Client: The target is a DUF2835 domain-containing protein from Alteromonadaceae.

Target sequence: MLSSYFFTLDVSYTECQSLYSGSFFDVVLVAENGTRVQVPINLLKQHINSRGIYGRFRLLTDQNHKAIAFERLR

Starting nanobody: EVQLVESGGGVVQPGGSLRLSCAASGFSLSDGDNYWYRQAAGIERELIAAIRRSGTLNYVDSVKGRFTISRDNSENTMYLQMNSLRAEDTGLYYCATLLPVTPTFYAHYWGQGTLVTVSS

A model of the two together, with the target as the first chain:
């Protein structure tokens, strides 16, 4: 069974630089429903540009709560 | 430098008690959400108890009524009091804290673990 979590993000490019420190492989974000969800940094990095991370995203997880995909919706 | 060090693990008979300690340095435990996890051999690590920065306490059903999480802010140490221990409580016990690293991103910091063995 797959679960979906949704995020509306407006994260500056400067803030995204913390993801490159090498200190972490995962971070925790707060979803639109208030749930704290662990997201692999490599999935977030795919969406970083000069604006940072901006838009609405969906995280898909498996029944063991492992991240499968993190995709921009708009 | 953020650091967490667990202690207090050992061997105990079923029905016995242990108190685990998690000493924190480099940050105040009151600024984070704090957790105890355990890991039995061959099994994924599981969350068993939490104390939020708000003071809210949470437990998984398997430990409710037997385990108590607490925090002493003056010693910057959190505790797990484990009573009525059972064989299935055997495992490596980790403390963890969730801290903001940016306004948007949080990260977990982990201790190295302390071993609890419940055997007759």
């Amino acid at each position: 069974m797959l679960s979906s979590y949704f995020f509306t993000l407006d994260v500056s490019y400067t803030e995204c630089q913390s993801l490159y420190s090498g200190s972490f492989f995962d971070v925790v974000l707060v979803a639109e429903n208030g749930t704290r969800v662990q997201v692999p940094i490599n999935l977030l990095k795919q969406h970083i540009n000069s604006r940072g991370i901006y838009g609405r995203f969906r995280l898909l997880t498996d029944q063991n709560h492992k991240a499968i995909a993190f995709e921009r919706l708009r | 430098e953020v650091q967490l060090v667990e202690s207090g693990g050992g061997v105990v008979q079923p029905g016995g008690s242990l108190r685990l300690s998690c000493a924190a340095s480099g940050f105040s435990l009151s600024d984070g959400d704090n957790y105890w996890y355990r890991q039995a051999a061959g099994i994924e690590r599981e969350l068993i108890a939490a104390i939020r920065r708000s003071g809210t306490l949470n437990y998984v059903d398997s430990v409710k009524g037997r385990f108590t999480i607490s925090r002493d802010n003056s010693e910057n140490t959190m505790y797990l009091q484990m009573n009525s221990l059972r064989a299935e409580d055997t495992g490596l016990y980790y403390c963890a804290t969730l801290l903001p690293v940016t306004p948007t991103f949080y990260a977990h910091y982990w201790g190295q673990g302390t071993l609890v063995t419940v055997s007759s």

Consultant: All the structures and binding effects we discuss are predicted by computation, not measured in a laboratory.

Client: What happens in the first step, F to L at position 105 of the binder's CDR3?

Consultant: It gives a poorer predicted binder. F105 lies against target V11, E15, L19, V27 and L29, a mostly hydrophobic patch. Leucine trades E15 for target L44, and the binder shifts. Its T104 gains a backbone hydrogen bond to target V30, but its D33 loses a salt bridge to target R36 and its T102 a hydrogen bond to E15. Those losses may outweigh the gains. The starting design remains the baseline.

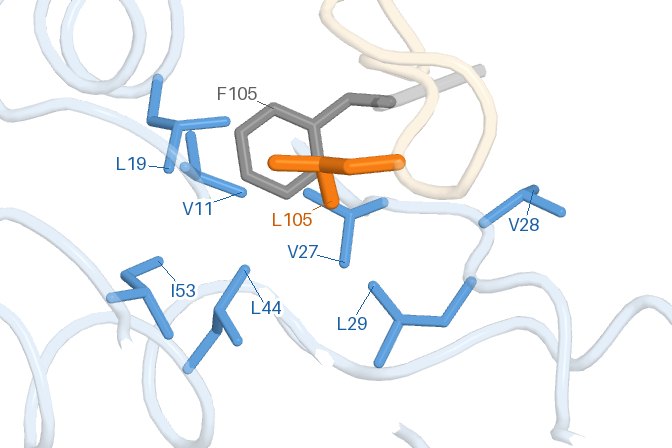
F to L at position 105, with the old side chain gray, the new one orange, and target residues including V11, L19 and L29 blue. These views use one predicted model apiece and draw its polar contacts as dashes; the text counts only contacts that most of the models share.

Client: What about that mutation together with L to K at position 99 and A to L at position 107?

Consultant: The combination is a predicted gain and becomes the baseline. Binder A107 touches target F24, whereas the longer leucine reaches S18, F25 and V27. Binder L105 keeps target V11 and L29, and position 99 has no stable contact before or after. The pose shifts with the same exchange of bonds as before. L107 plausibly covers hydrophobic surface that alanine cannot, though its effect is not separated from that of K99.

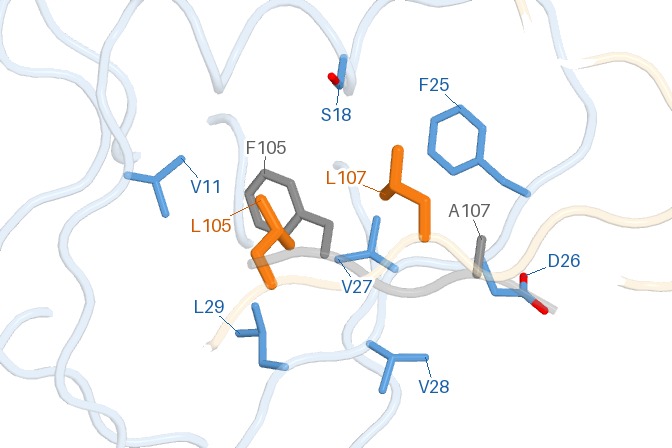
F to L at position 105 and A to L at position 107, beside target V11, S18, F25, V27 and L29.

Client: And R to Y at position 52, in CDR2?

Consultant: Predicted binding is essentially unchanged, so the baseline keeps arginine. Neither side chain makes lasting contact with the target, which probably explains the indifference.

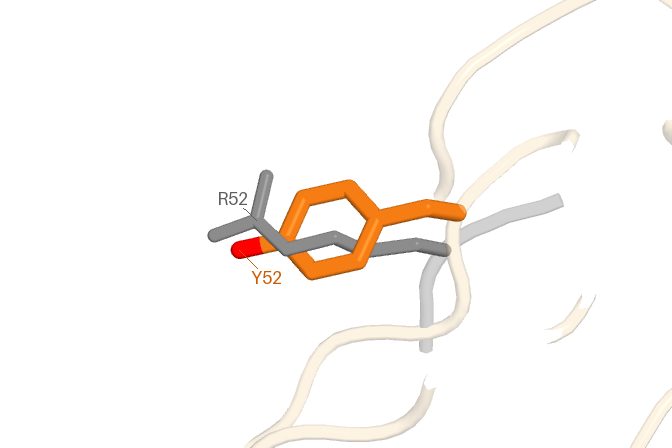
R to Y at position 52, with no target residue near enough to draw.

Client: How does L to P at position 105 fare?

Consultant: It is computed to be strongly unfavorable. Leucine rests against target V11 and L29; with proline, the binder cannot be reliably placed. Its neighbors, T104 and Y106, pair with the backbone of a target strand, and proline's constrained ring may distort that stretch.

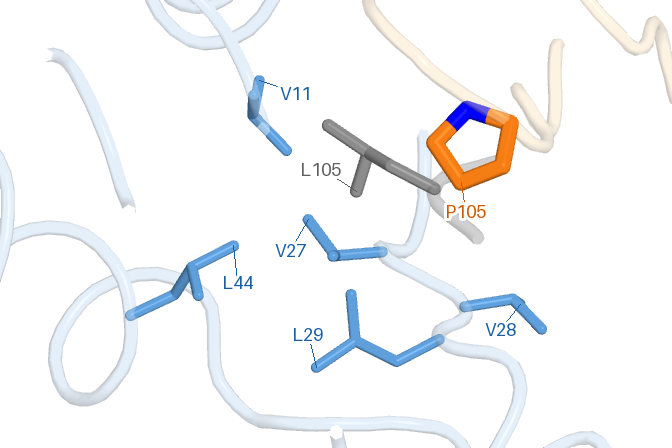
L to P at position 105, laid onto the earlier design's pose near target V11, V28 and L29.

Client: Suppose we combine L to Y at position 98, L to W at position 105 and L to F at position 107?

Consultant: That is a large predicted loss. In the baseline, L98 grazes target R36, while L105 and L107 cover the patch around target V11, F25, V27 and L29. The variant has no dependable pose. The aromatic rings may be too bulky, but no single mutation can be blamed.

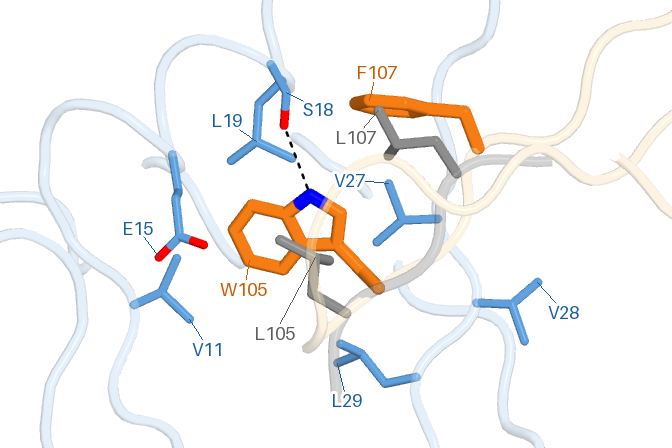
L to W at position 105 and L to F at position 107, with target V11, S18, V27 and L29.

Client: What if we go back, L to F at position 105?

Consultant: The reversal is expected to reduce affinity, so leucine stays. Phenylalanine keeps target V11 and L29 and adds L19 and V27, but binder L107 loses V27. The two side chains may compete for space, which would explain why phenylalanine is preferred in the starting design, where position 107 is a small alanine.

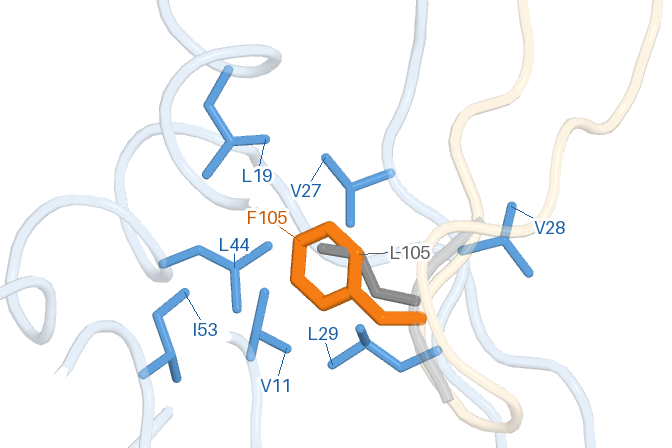
L to F at position 105, among target V11, L19, V27 and L29.

Client: What does T to Y at position 102 do?

Consultant: It makes a poorer predicted binder. Threonine sits against target V11 and E15. Tyrosine keeps V11, leaves E15 and meets target D10, hydrogen bonding to its backbone. Meanwhile, binder V101 loses E15 and binder L105 loses V11, so accommodating the ring seems to cost its neighbors more than the new bond repays.

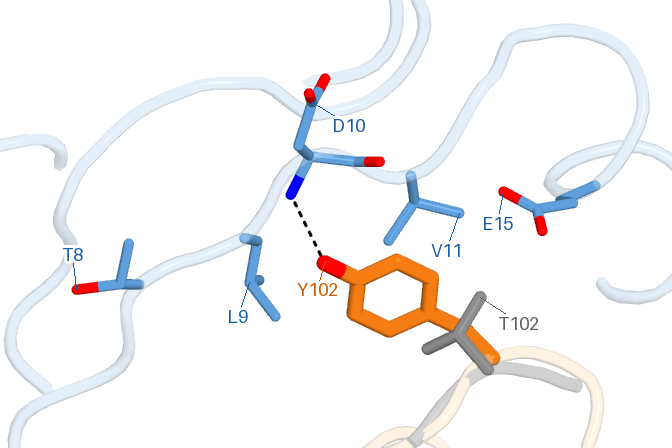
T to Y at position 102, near target D10, V11 and E15.

Client: How about L to F at position 98, L to V at position 105 and L to I at position 107?

Consultant: Together they are computed to be unfavorable. Position 98 loses its faint contact with target R36, V105 misses target V11, and I107 misses target V27, although binder H108 picks up target V28. Side chains that branch next to the backbone may fit this patch less well than leucine.

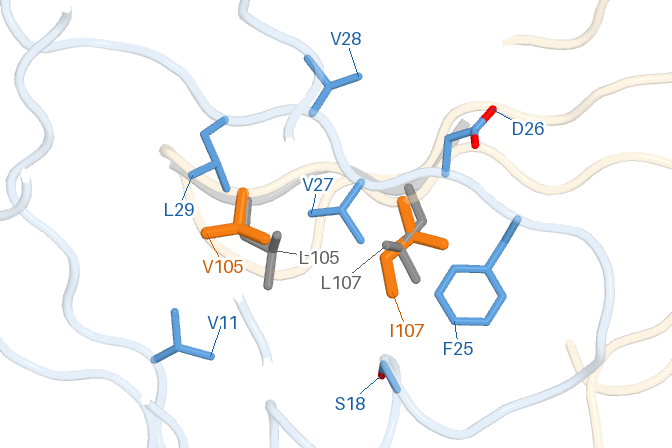
L to V at position 105 and L to I at position 107, with target V11, F25, V27 and L29.

Client: And L to F at position 105, L to P at position 107 and H to L at position 108?

Consultant: The predicted loss is large. F105 again adds target L19 and V27, but P107 loses target F25 and only skims S18, D26 and V27. L108 retains histidine's backbone bond to target D26 and also leans against that residue. Proline is a plausible culprit, though this step does not isolate it.

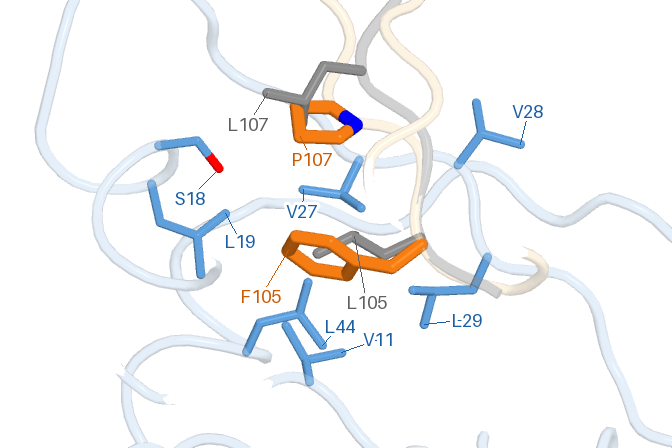
L to F at position 105 and L to P at position 107, beside target S18, L19, V27 and L29.

Client: What comes of P to R at position 100?

Consultant: It is expected to enhance affinity, and it joins the baseline. Neither residue holds a steady contact with the target, so the contacts do not explain the result. Removing proline might let CDR3 settle more comfortably.

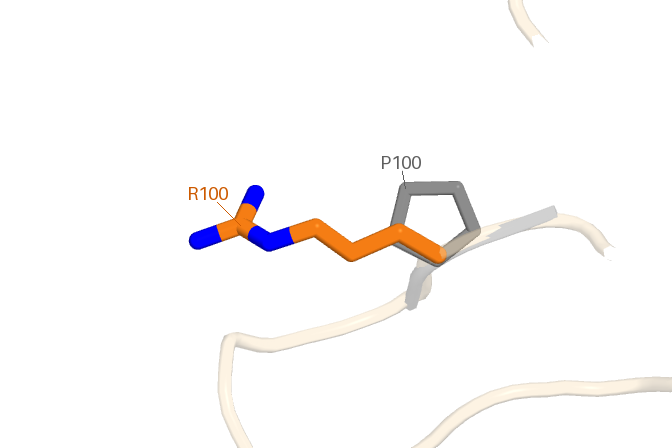
P to R at position 100, with no target residue close enough to show.

Client: What about L to R at position 107?

Consultant: This is a far poorer predicted binder. Leucine nestles against target S18, F25 and V27, whereas the arginine variant yields no trustworthy pose. That largely nonpolar site probably accommodates a long, charged side chain badly.

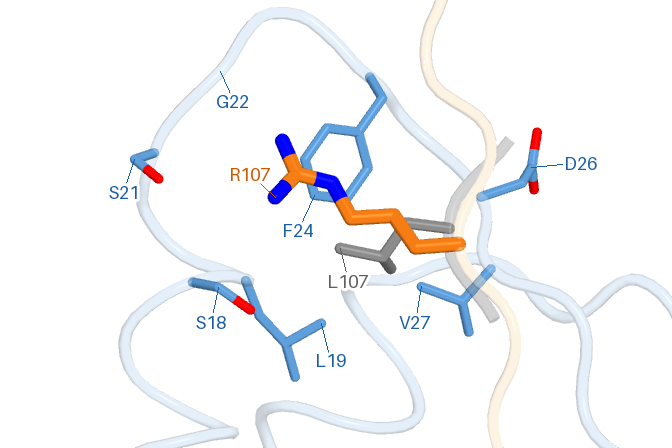
L to R at position 107, near target S18, L19, F24 and V27.

Client: Take L to V at position 98, V to H at position 101 and Y to K at position 106. What then?

Consultant: They are expected to reduce affinity sharply. In the baseline, L98 brushes target R36, V101 touches target E15, and Y106 covers target V30 while bonding to the backbone of V28. The variant's placement is too uncertain to read new contacts. Losing nonpolar packing may matter, but the individual effects are unresolved.

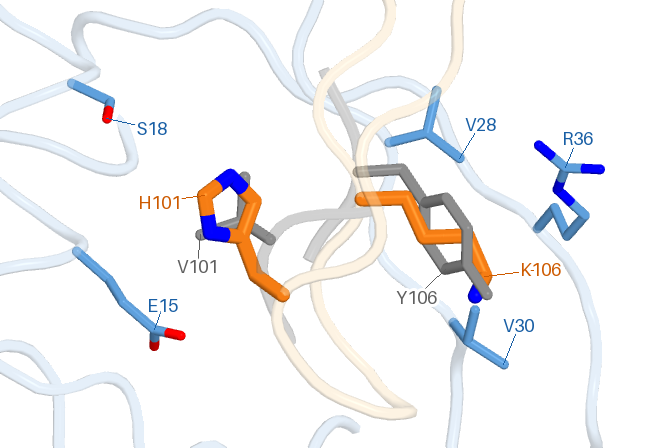
V to H at position 101 and Y to K at position 106, with target E15, V28 and V30.

Client: And H to L at position 108 on its own?

Consultant: It is computed to be favorable and is carried into the baseline. Both residues make the same backbone hydrogen bond with target D26, so the contacts offer no clear reason; leucine may simply suit the extended backbone better. This mutation also appears in the unfavorable combination with P107, showing how a group can hide a useful member.

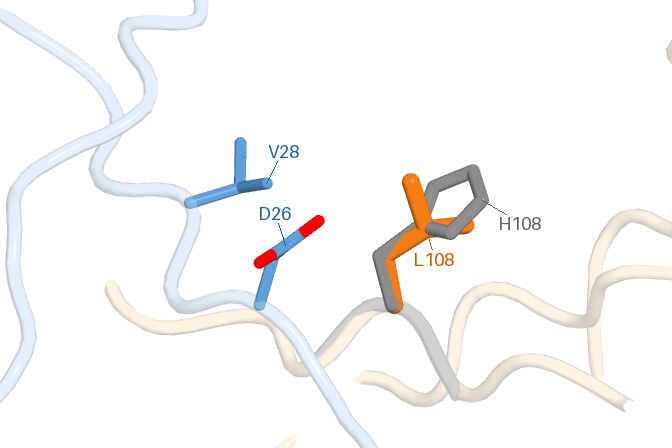
H to L at position 108, beside target D26 and V28.

Client: How do L to W at position 98, P to F at position 103 and Y to V at position 109 turn out?

Consultant: They bring a large predicted loss. W98 makes fuller contact with target V28 and R36, and position 103 still only grazes target V30. However, Y109 lies against target S23 and F25, while valine scarcely reaches F24 and F25. Binder E1 and W110 also lose contacts along target G22 to F24. Loosening this end of the interface may outweigh anything tryptophan adds.

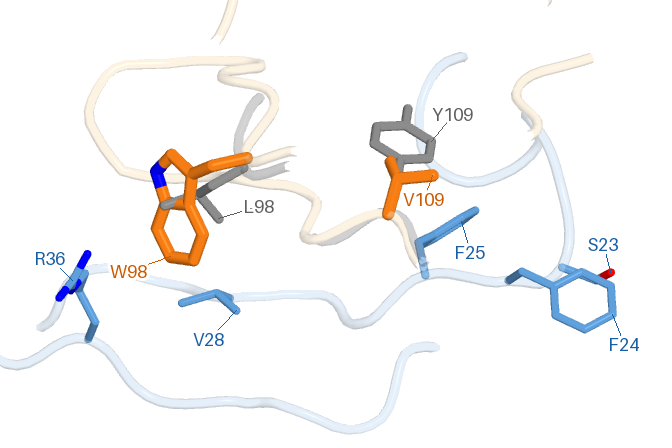
L to W at position 98 and Y to V at position 109, with target S23, F25, V28 and R36.

Client: What about T to R at position 104 with L to I at both positions 105 and 107?

Consultant: That set is computed to be highly unfavorable. R104 preserves the backbone bond to target V30, and I105 keeps target V11 and L29. I107 again misses target V27, and binder E1, V2 and Y109 all let go of target S23, despite new contacts nearby. This hints that leucine's shape matters at 107, without clearing the other mutations.

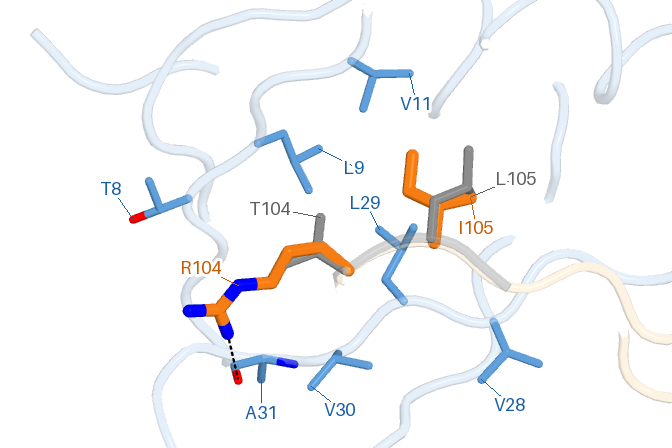
T to R at position 104 and L to I at position 105, near target V11, L29 and V30.

Client: And L to D at position 108?

Consultant: Aspartate makes a much poorer predicted binder. The backbone bond to target D26 survives, but two negative side chains now sit close together and probably repel. Binder E1 also loses target S23.

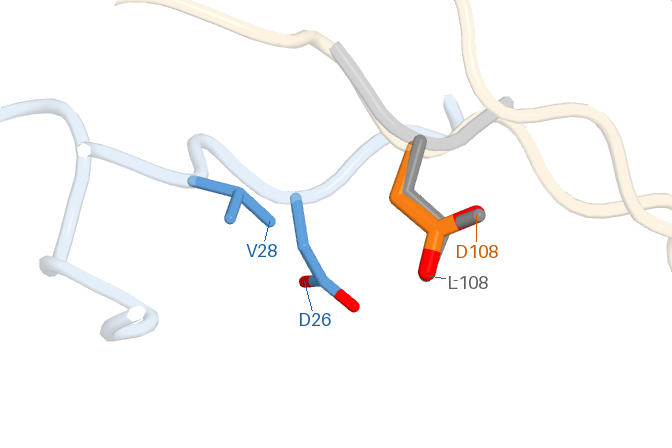
L to D at position 108, next to target D26 and V28.

Client: Which design comes out best overall?

Consultant: The baseline carrying L to K at position 99, P to R at position 100, F to L at position 105, A to L at position 107 and H to L at position 108. It is a far better predicted binder than the start, with a confidently modelled interface.

Its sequence: EVQLVESGGGVVQPGGSLRLSCAASGFSLSDGDNYWYRQAAGIERELIAAIRRSGTLNYVDSVKGRFTISRDNSENTMYLQMNSLRAEDTGLYYCATLKRVTPTLYLLYWGQGTLVTVSS

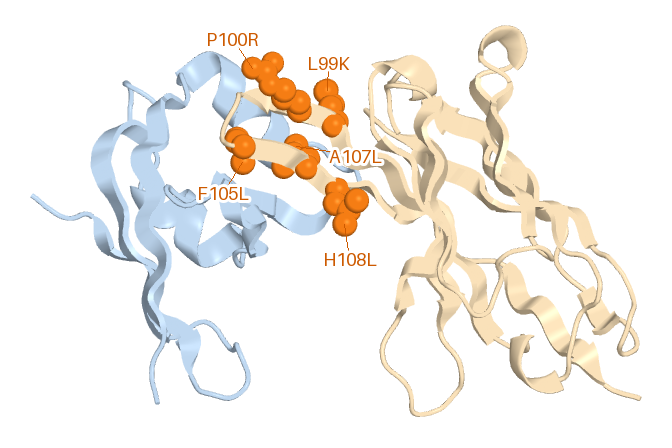
The whole final complex, with the target pale blue, the binder pale orange and side chains that differ from the start as orange spheres.

Client: So what does this target want from a binder?

Consultant: The predictions favor a CDR3 that runs along the target's strand, with binder T104, Y106, L108 and framework W110 bonding backbone to backbone with target V30, V28, D26 and F24, respectively. Paired leucines at binder positions 105 and 107 suit the hydrophobic patch of target V11, F25, V27 and L29. At one end, the favored design keeps compact V101 and T102 against target E15; at the other, its aromatic Y109 and W110, with E1 and V2, hold target G22 to F25. Leucine is preferred at binder position 108, and arginine over proline at 100, though neither gain traces to a new contact.

The predictions disfavor proline at binder position 105, phenylalanine there alongside L107, arginine at 107, tyrosine at 102 and a negative charge beside target D26. Larger aromatics, valine or isoleucine in place of the leucine pair also fare poorly, though that evidence comes only from combined mutations.